Side-chain swaps in a minibinder against a Neisseria Smr domain family protein

The target is an Smr domain family protein from Neisseria.

Target sequence, possibly a single domain: MKKYFCMIFFLLGACHSQEIKVKALRDVHGYNSTDAAYSLVDFVIPKGSICFLGEEKYGKTDRFVEIRCENGLKGLVIEDEAFKPAE

Starting binder: SVEEDIREFTKGFIKAFKKLRKELEELIKNPDNKILFYKVSKIFRFLKYLQDNLKKLGASEEILSSLQKMYQEAIELLKKVPNVPEEIWKMVQ

The predicted pose of the binder on its target:
């Protein structure tokens, strides 16, 4: 019964909660917007930070991934390979 | 403007292609690295997105042909990787 309910939601789409818990292997630059030419607001995610990687967002020059961290930082990263899965 | 957008998407393609070439060369050396396969598949998809936008914007055939040659070069590098998963081959088509 519950299994079929999830199947119906999946077919209707809109499940937006596919975040992956990760840990930063090094300091990682974060971005406020996919418009890198006009967004100069950067932040740094410190090595060891626990974060959640979300959806891909495409810019004109770079591929971004949404991120939110337990320390309160959130936005976009380009270097998603700088993270490893955490529990 | 449209012309500025064409220049920006073209820059993005070339930048992403250079990254893809580097990652493919690393994948040839380390074909057991699943993270590299994931990364490579994502970059290939991004290149197709950029080409599609350039076509929609009316980029010249000279630009589109040049970028397609780069894409084919990346495909040739992928052919040198052992045991490429079938879903990657389907996606790069």
């Amino acid at each position: 019964m519950k299994k079929y309910f999830c199947m119906i939601f999946f077919l209707l789409g809109a499940c937006h909660s596919q975040e992956i818990k990760v840990k930063a292997l090094r300091d990682v630059h974060g971005y406020n917007s996919t418009d890198a030419a006009y967004s100069l607001v950067d932040f740094v995610i410190p090595k060891g930070s626990i974060c959640f990687l979300g959806e891909e967002k495409y810019g004109k020059t770079d591929r971004f991934v949404e991120i939110r961290c337990e320390n309160g930082l959130k936005g976009l990263v380009i270097e998603d390979e700088a993270f490893k899965p955490a529990e | 403007s449209v012309e500025e957008d064409i220049r920006e998407f073209t820059k993005g393609f070339i930048k992403a292609f250079k990254k893809l070439r580097k990652e493919l060369e690393e994948l040839i050396k380390n074909p057991d690295n699943k993270i590299l396969f994931y990364k490579v598949s994502k970059i290939f998809r991004f290149l197709k997105y950029l080409q599609d936008n350039l076509k929609k914007l009316g980029a010249s055939e000279e630009i589109l042909s040049s970028l397609q040659k780069m894409y084919q070069e990346a495909i040739e590098l992928l052919k040198k990787v052992p045991n490429v998963p079938e879903e990657i081959w389907k996606m790069v088509q």

All structures and effects described here come from computation, and none has been measured in an experiment.

Round 1 makes the swap Y49E in the binder's second helix, and the variant is predicted to bind worse than the starting design. Y49 rests against target Y58, whereas with glutamate the binder cannot be placed with confidence. A short, charged side chain is probably a poor substitute for one aromatic ring lying against another. The starting design remains the incumbent, the best design so far and the one on which each swap is made.

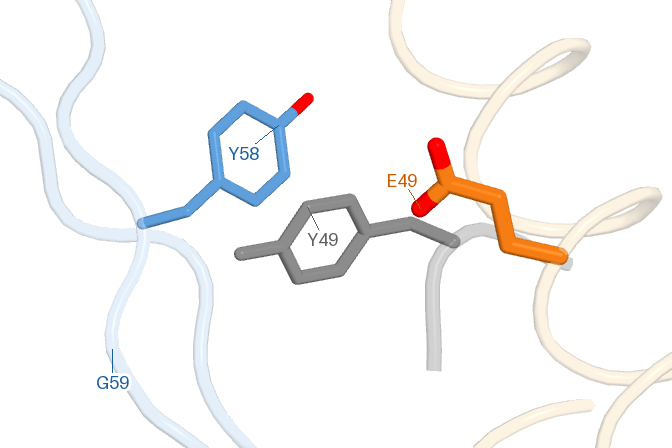
Y49E near target Y58 and G59, with the old side chain in gray, the new one in orange and target residues in blue. Only one of the repeated predictions is pictured each time, with dashes for its possible hydrogen bonds; the text counts only contacts that most of the models share.

Round 2 tries F46I on the same helix, and computed binding goes down. F46 sits against target Y58, T61, D62 and R63, while the isoleucine variant has no reliable pose. Isoleucine is also hydrophobic, so the result suggests that this site depends on the reach or flat shape of the ring. F46 stays.

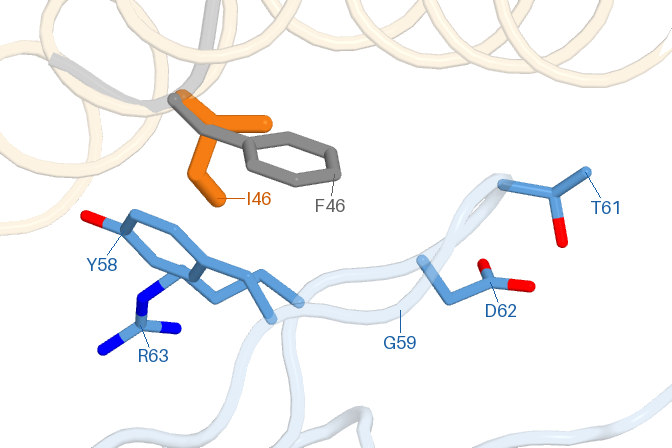
F46I laid onto the earlier design's pose, among target Y58, T61, D62 and R63.

In round 3, I35F, also on the second helix, is predicted to boost binding. I35 has no consistent partner, but F35 lies against target I20, V22, L53 and P85, a nonpolar patch on the strands. The larger ring seems to reach a surface that isoleucine misses. The pose shifts as well: binder Y38 meets target I20, binder K19 forms a hydrogen bond to the backbone of target I78, and binder F46 loses touch with target T61. The I35F variant becomes the incumbent.

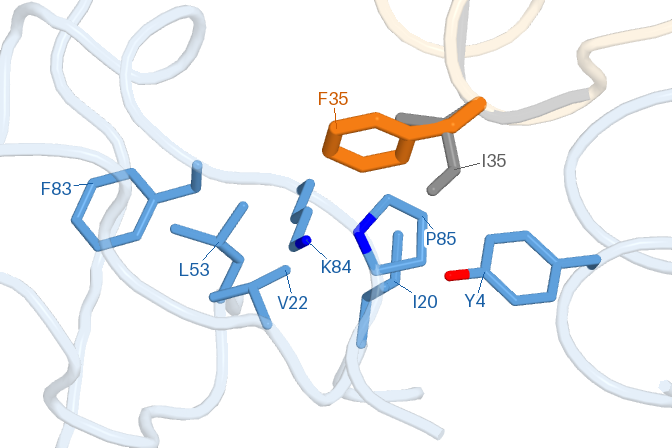
I35F with the old binder laid onto the new pose, near target I20, V22, L53 and P85.

Round 4 introduces F9A in the first helix, which comes out behind in the prediction. F9 leans on target K60, and the alanine variant finds no well-defined placement. Lysine has a long hydrocarbon stem beneath its charge, and a lone methyl group may be too small to cover it or to support this part of the binder. The swap is dropped.

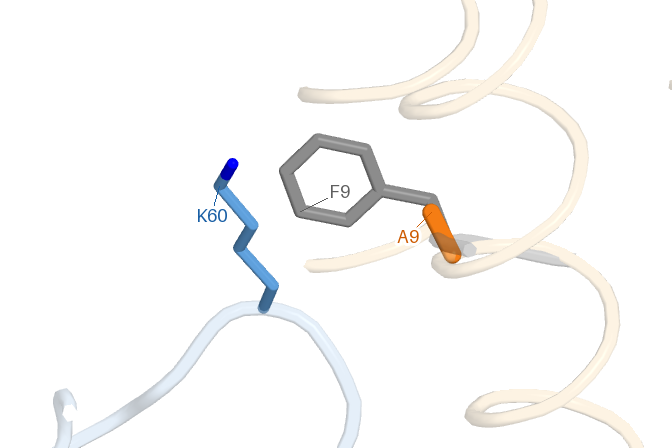
F9A beside target K60.

Round 5 tests K15E in the first helix, and computed binding falls sharply. K15 forms a salt bridge with target D62. The variant yields no trustworthy pose to inspect, but the likely problem is that an attraction has been replaced by two negative charges facing each other. The incumbent keeps K15.

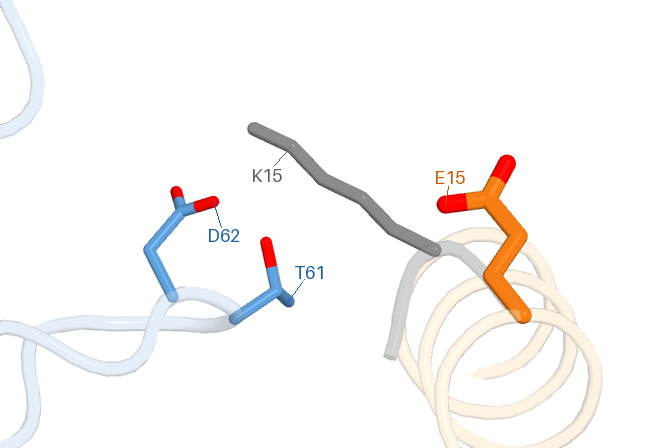
K15E next to target T61 and D62.

The swap in round 6 is F35L, and it is predicted to diminish binding. The ring's packing against target I20, V22, L53 and P85 gives way to an uncertain arrangement of the two chains. With both leucine and isoleucine trailing phenylalanine, this patch appears to suit a broad aromatic face more than a smaller, branched side chain. F35 is retained.

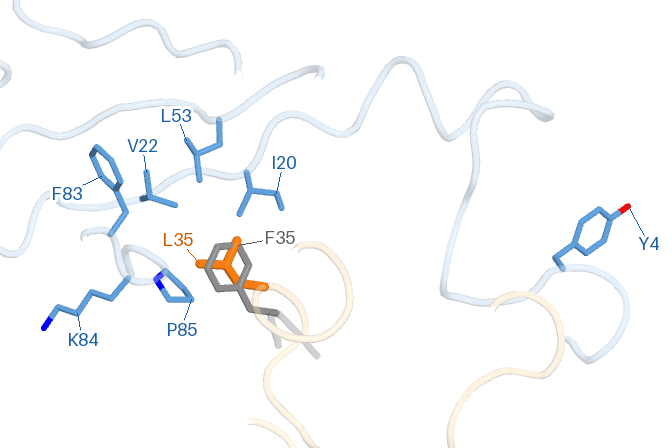
F35L among target I20, V22, L53, F83 and P85.

Round 7 applies F46I to the incumbent carrying F35, and this variant is predicted to bind far worse. Here F46 contacts target Y58, D62 and R63, and isoleucine again leaves the pose unresolved. The added packing at binder position 35 apparently cannot make up for losing this ring, so the incumbent stands.

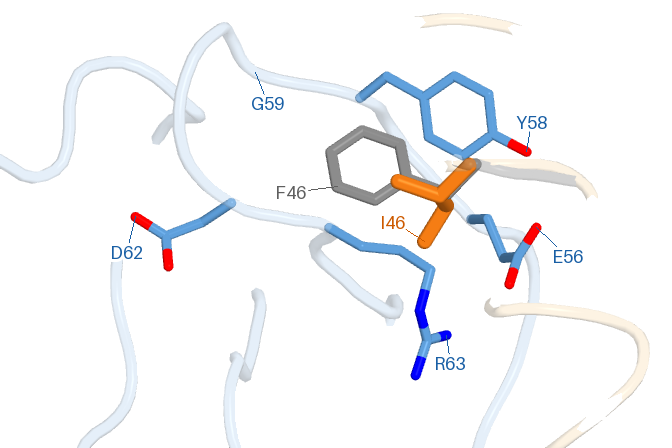
F46I laid onto the earlier design's pose, with target E56, Y58, D62 and R63.

Round 8 moves to the fourth helix with E87D, which is predicted to be tolerated, leaving binding about the same. E87 lies against target L12, while aspartate, with the same charge and one carbon fewer, makes no lasting contact. That contact presumably contributes little, a reminder that touching the target does not always make a residue important. The swap is not carried forward.

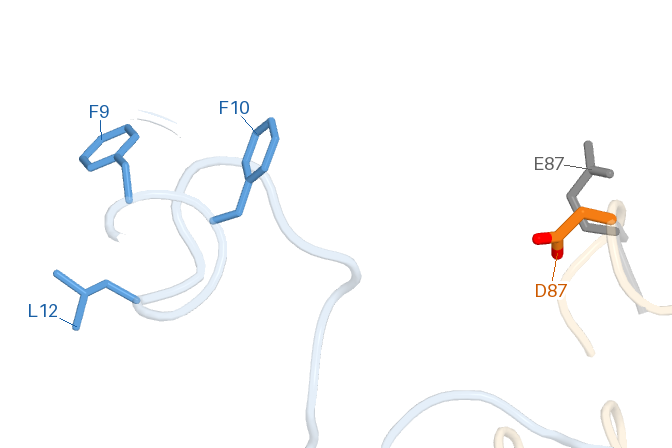
E87D with target F9, F10 and L12.

With F37W on the second helix in round 9, computed binding is essentially unchanged. Neither ring engages the target consistently, so the extra bulk seems to have nothing to act on. The hydrogen bond from binder K19 to the backbone of target I78 disappears at no evident cost. The incumbent keeps F37.

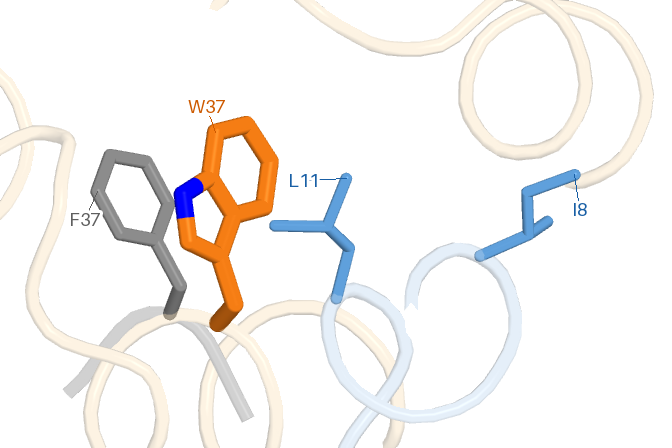
F37W with target I8 and L11.

Round 10 brings K15Y, which is predicted to be highly damaging. The salt bridge from K15 to target D62 can no longer form, and no dependable pose emerges. Because tyrosine is neutral, repulsion alone cannot account for both results at this position. The simpler reading is that the positive charge itself matters, and lysine stays.

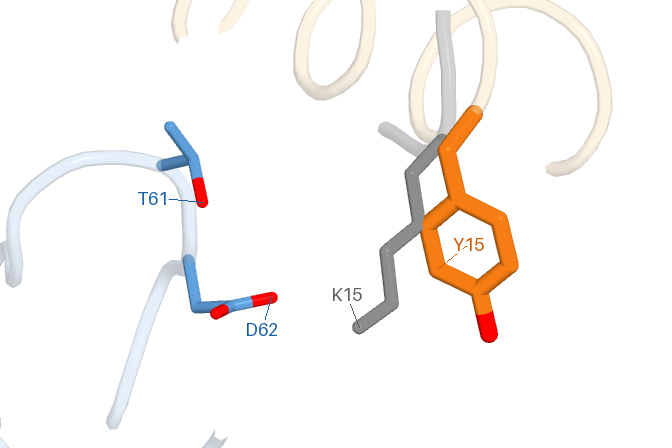
K15Y next to target T61 and D62.

In round 11, D5G near the start of the first helix is predicted to diminish binding. D5 makes a salt bridge with target K60, and glycine has no stable contact in its place. The lost charge pair is the likeliest cause, though glycine also tends to loosen helices. D5 is kept.

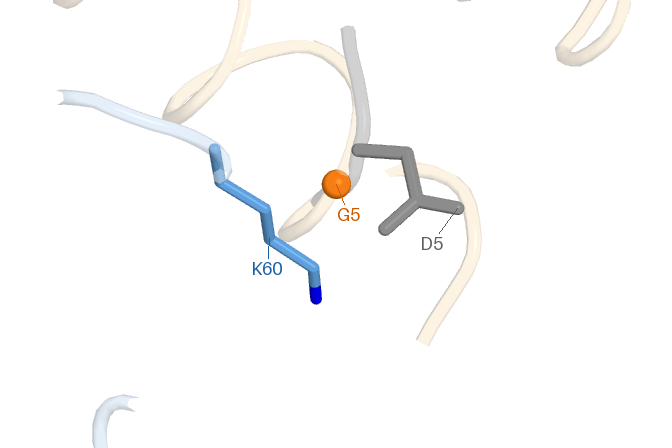
D5G beside target K60.

Round 12 tries F46R, and the variant comes out far behind in the prediction. The phenylalanine fits against target Y58, D62 and R63, whereas the arginine variant has no convincing placement. Arginine could in principle pair with target D62, but it would also bring a positive charge near target R63 and remove a nonpolar ring, which may explain the result. The incumbent is unchanged.

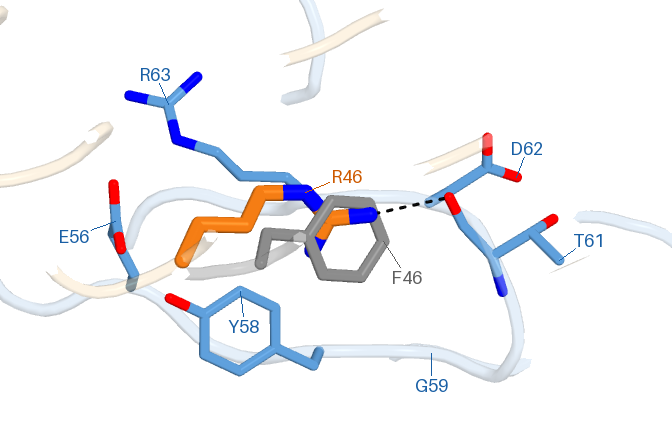
F46R among target E56, Y58, T61, D62 and R63.

Round 13 makes the swap E23D in the first helix, and it comes out level in the prediction. E23 only grazes target E81, and D23 has no regular contact. Elsewhere, binder K19 settles against target E81 and binder K42 against target R63, while the former loses its hydrogen bond to target I78. These changes may offset one another, or each may be minor. E23 remains.

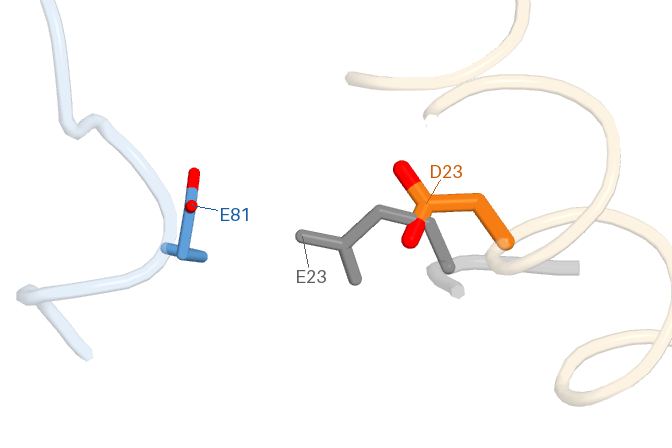
E23D near target E81.

In round 14, F9I is predicted to be advantageous. Where F9 presses on target K60, I9 only brushes target K60 and T61. Meanwhile binder D5 gains packing against target K60, and binder K42 against target R63. The isoleucine's own contacts do not explain the gain. Taken with the alanine result, one possibility is that a medium-sized side chain keeps enough bulk while letting its neighbors settle closer. F9I joins I35F in the incumbent.

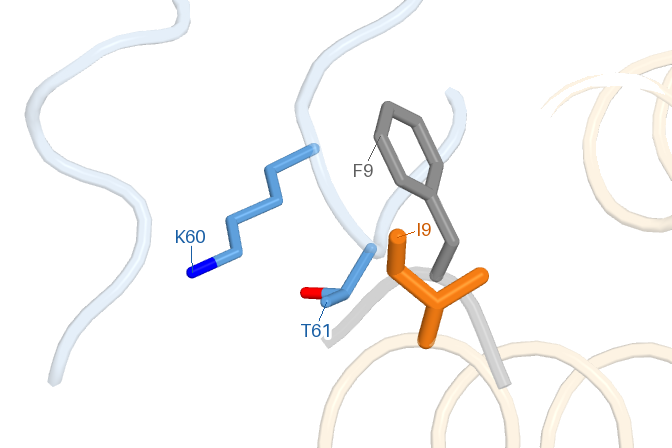
F9I beside target K60 and T61.

Round 15 applies F46R to this incumbent, and computed binding drops steeply. F46 now contacts target T61 along with Y58, D62 and R63, and with arginine the pose is once more uncertain. The same result in two backgrounds strengthens the inference that the site itself disfavors the swap. Phenylalanine is retained.

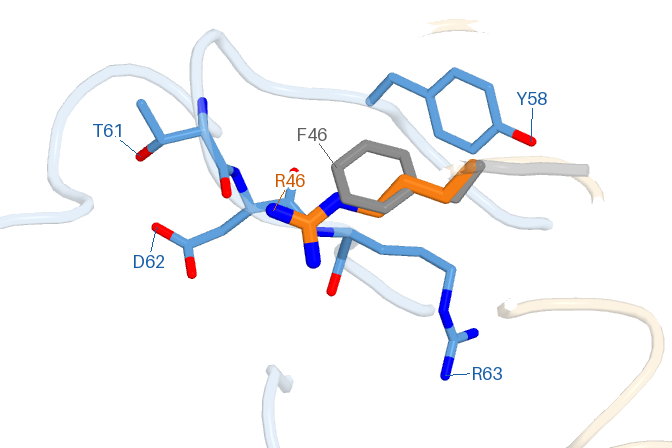
F46R laid onto the earlier design's pose, with target Y58, T61, D62 and R63.

Round 16 tests K39R on the second helix, and the variant is predicted to bind far better. K39 scarcely reaches target D80 and E81, whereas R39 lies against both of these helical residues. The charge is unchanged, so arginine's longer reach and broad, flat tip probably fit this acidic spot better. Binder K19 also gains packing against target E81, although binder E23 now sits close to that same negative charge. K39R is carried forward.

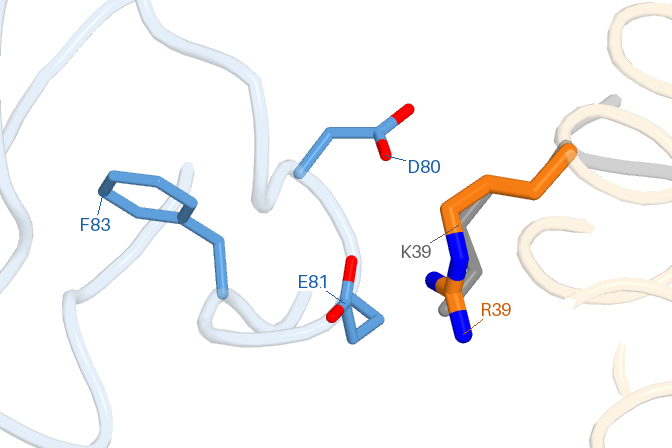
K39R near target D80, E81 and F83.

The best design overall combines F9I, I35F and K39R, and it is predicted to bind far better than the starting design, with a confidently modelled interface.

Final binder: SVEEDIREITKGFIKAFKKLRKELEELIKNPDNKFLFYRVSKIFRFLKYLQDNLKKLGASEEILSSLQKMYQEAIELLKKVPNVPEEIWKMVQ

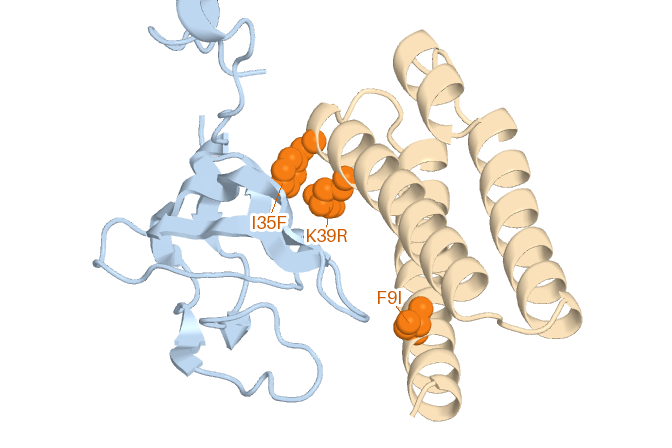
The whole final complex, with the target in pale blue, the binder in pale orange, and the side chains from F9I, I35F and K39R as orange spheres.

Against this target, the predictions favor aromatic anchors on the binder's second helix. F35 covers target I20, L53 and P85 in the final model, and F46 fits against target Y58, T61, D62 and R63. Tyrosine is preferred to glutamate at binder position 49, beside target Y58. On the same helix, position 39 does much better with arginine than with lysine against target D80 and E81.

On the first helix, the predictions favor complementary charges: binder K15 opposite target D62, and binder D5 opposite target K60. The final model also has salt bridges from binder E8 to target K60 and from binder K19 to target D80 and E81, though no swap tests these positions. At binder position 9, medium-sized isoleucine is preferred to both phenylalanine and alanine.

The predictions argue against replacing the anchoring rings with branched or charged side chains, removing the positive charge at binder position 15, or trimming binder positions 5 and 9 to the smallest residues. Conservative swaps at binder positions 23, 37 and 87 leave computed binding about where it is.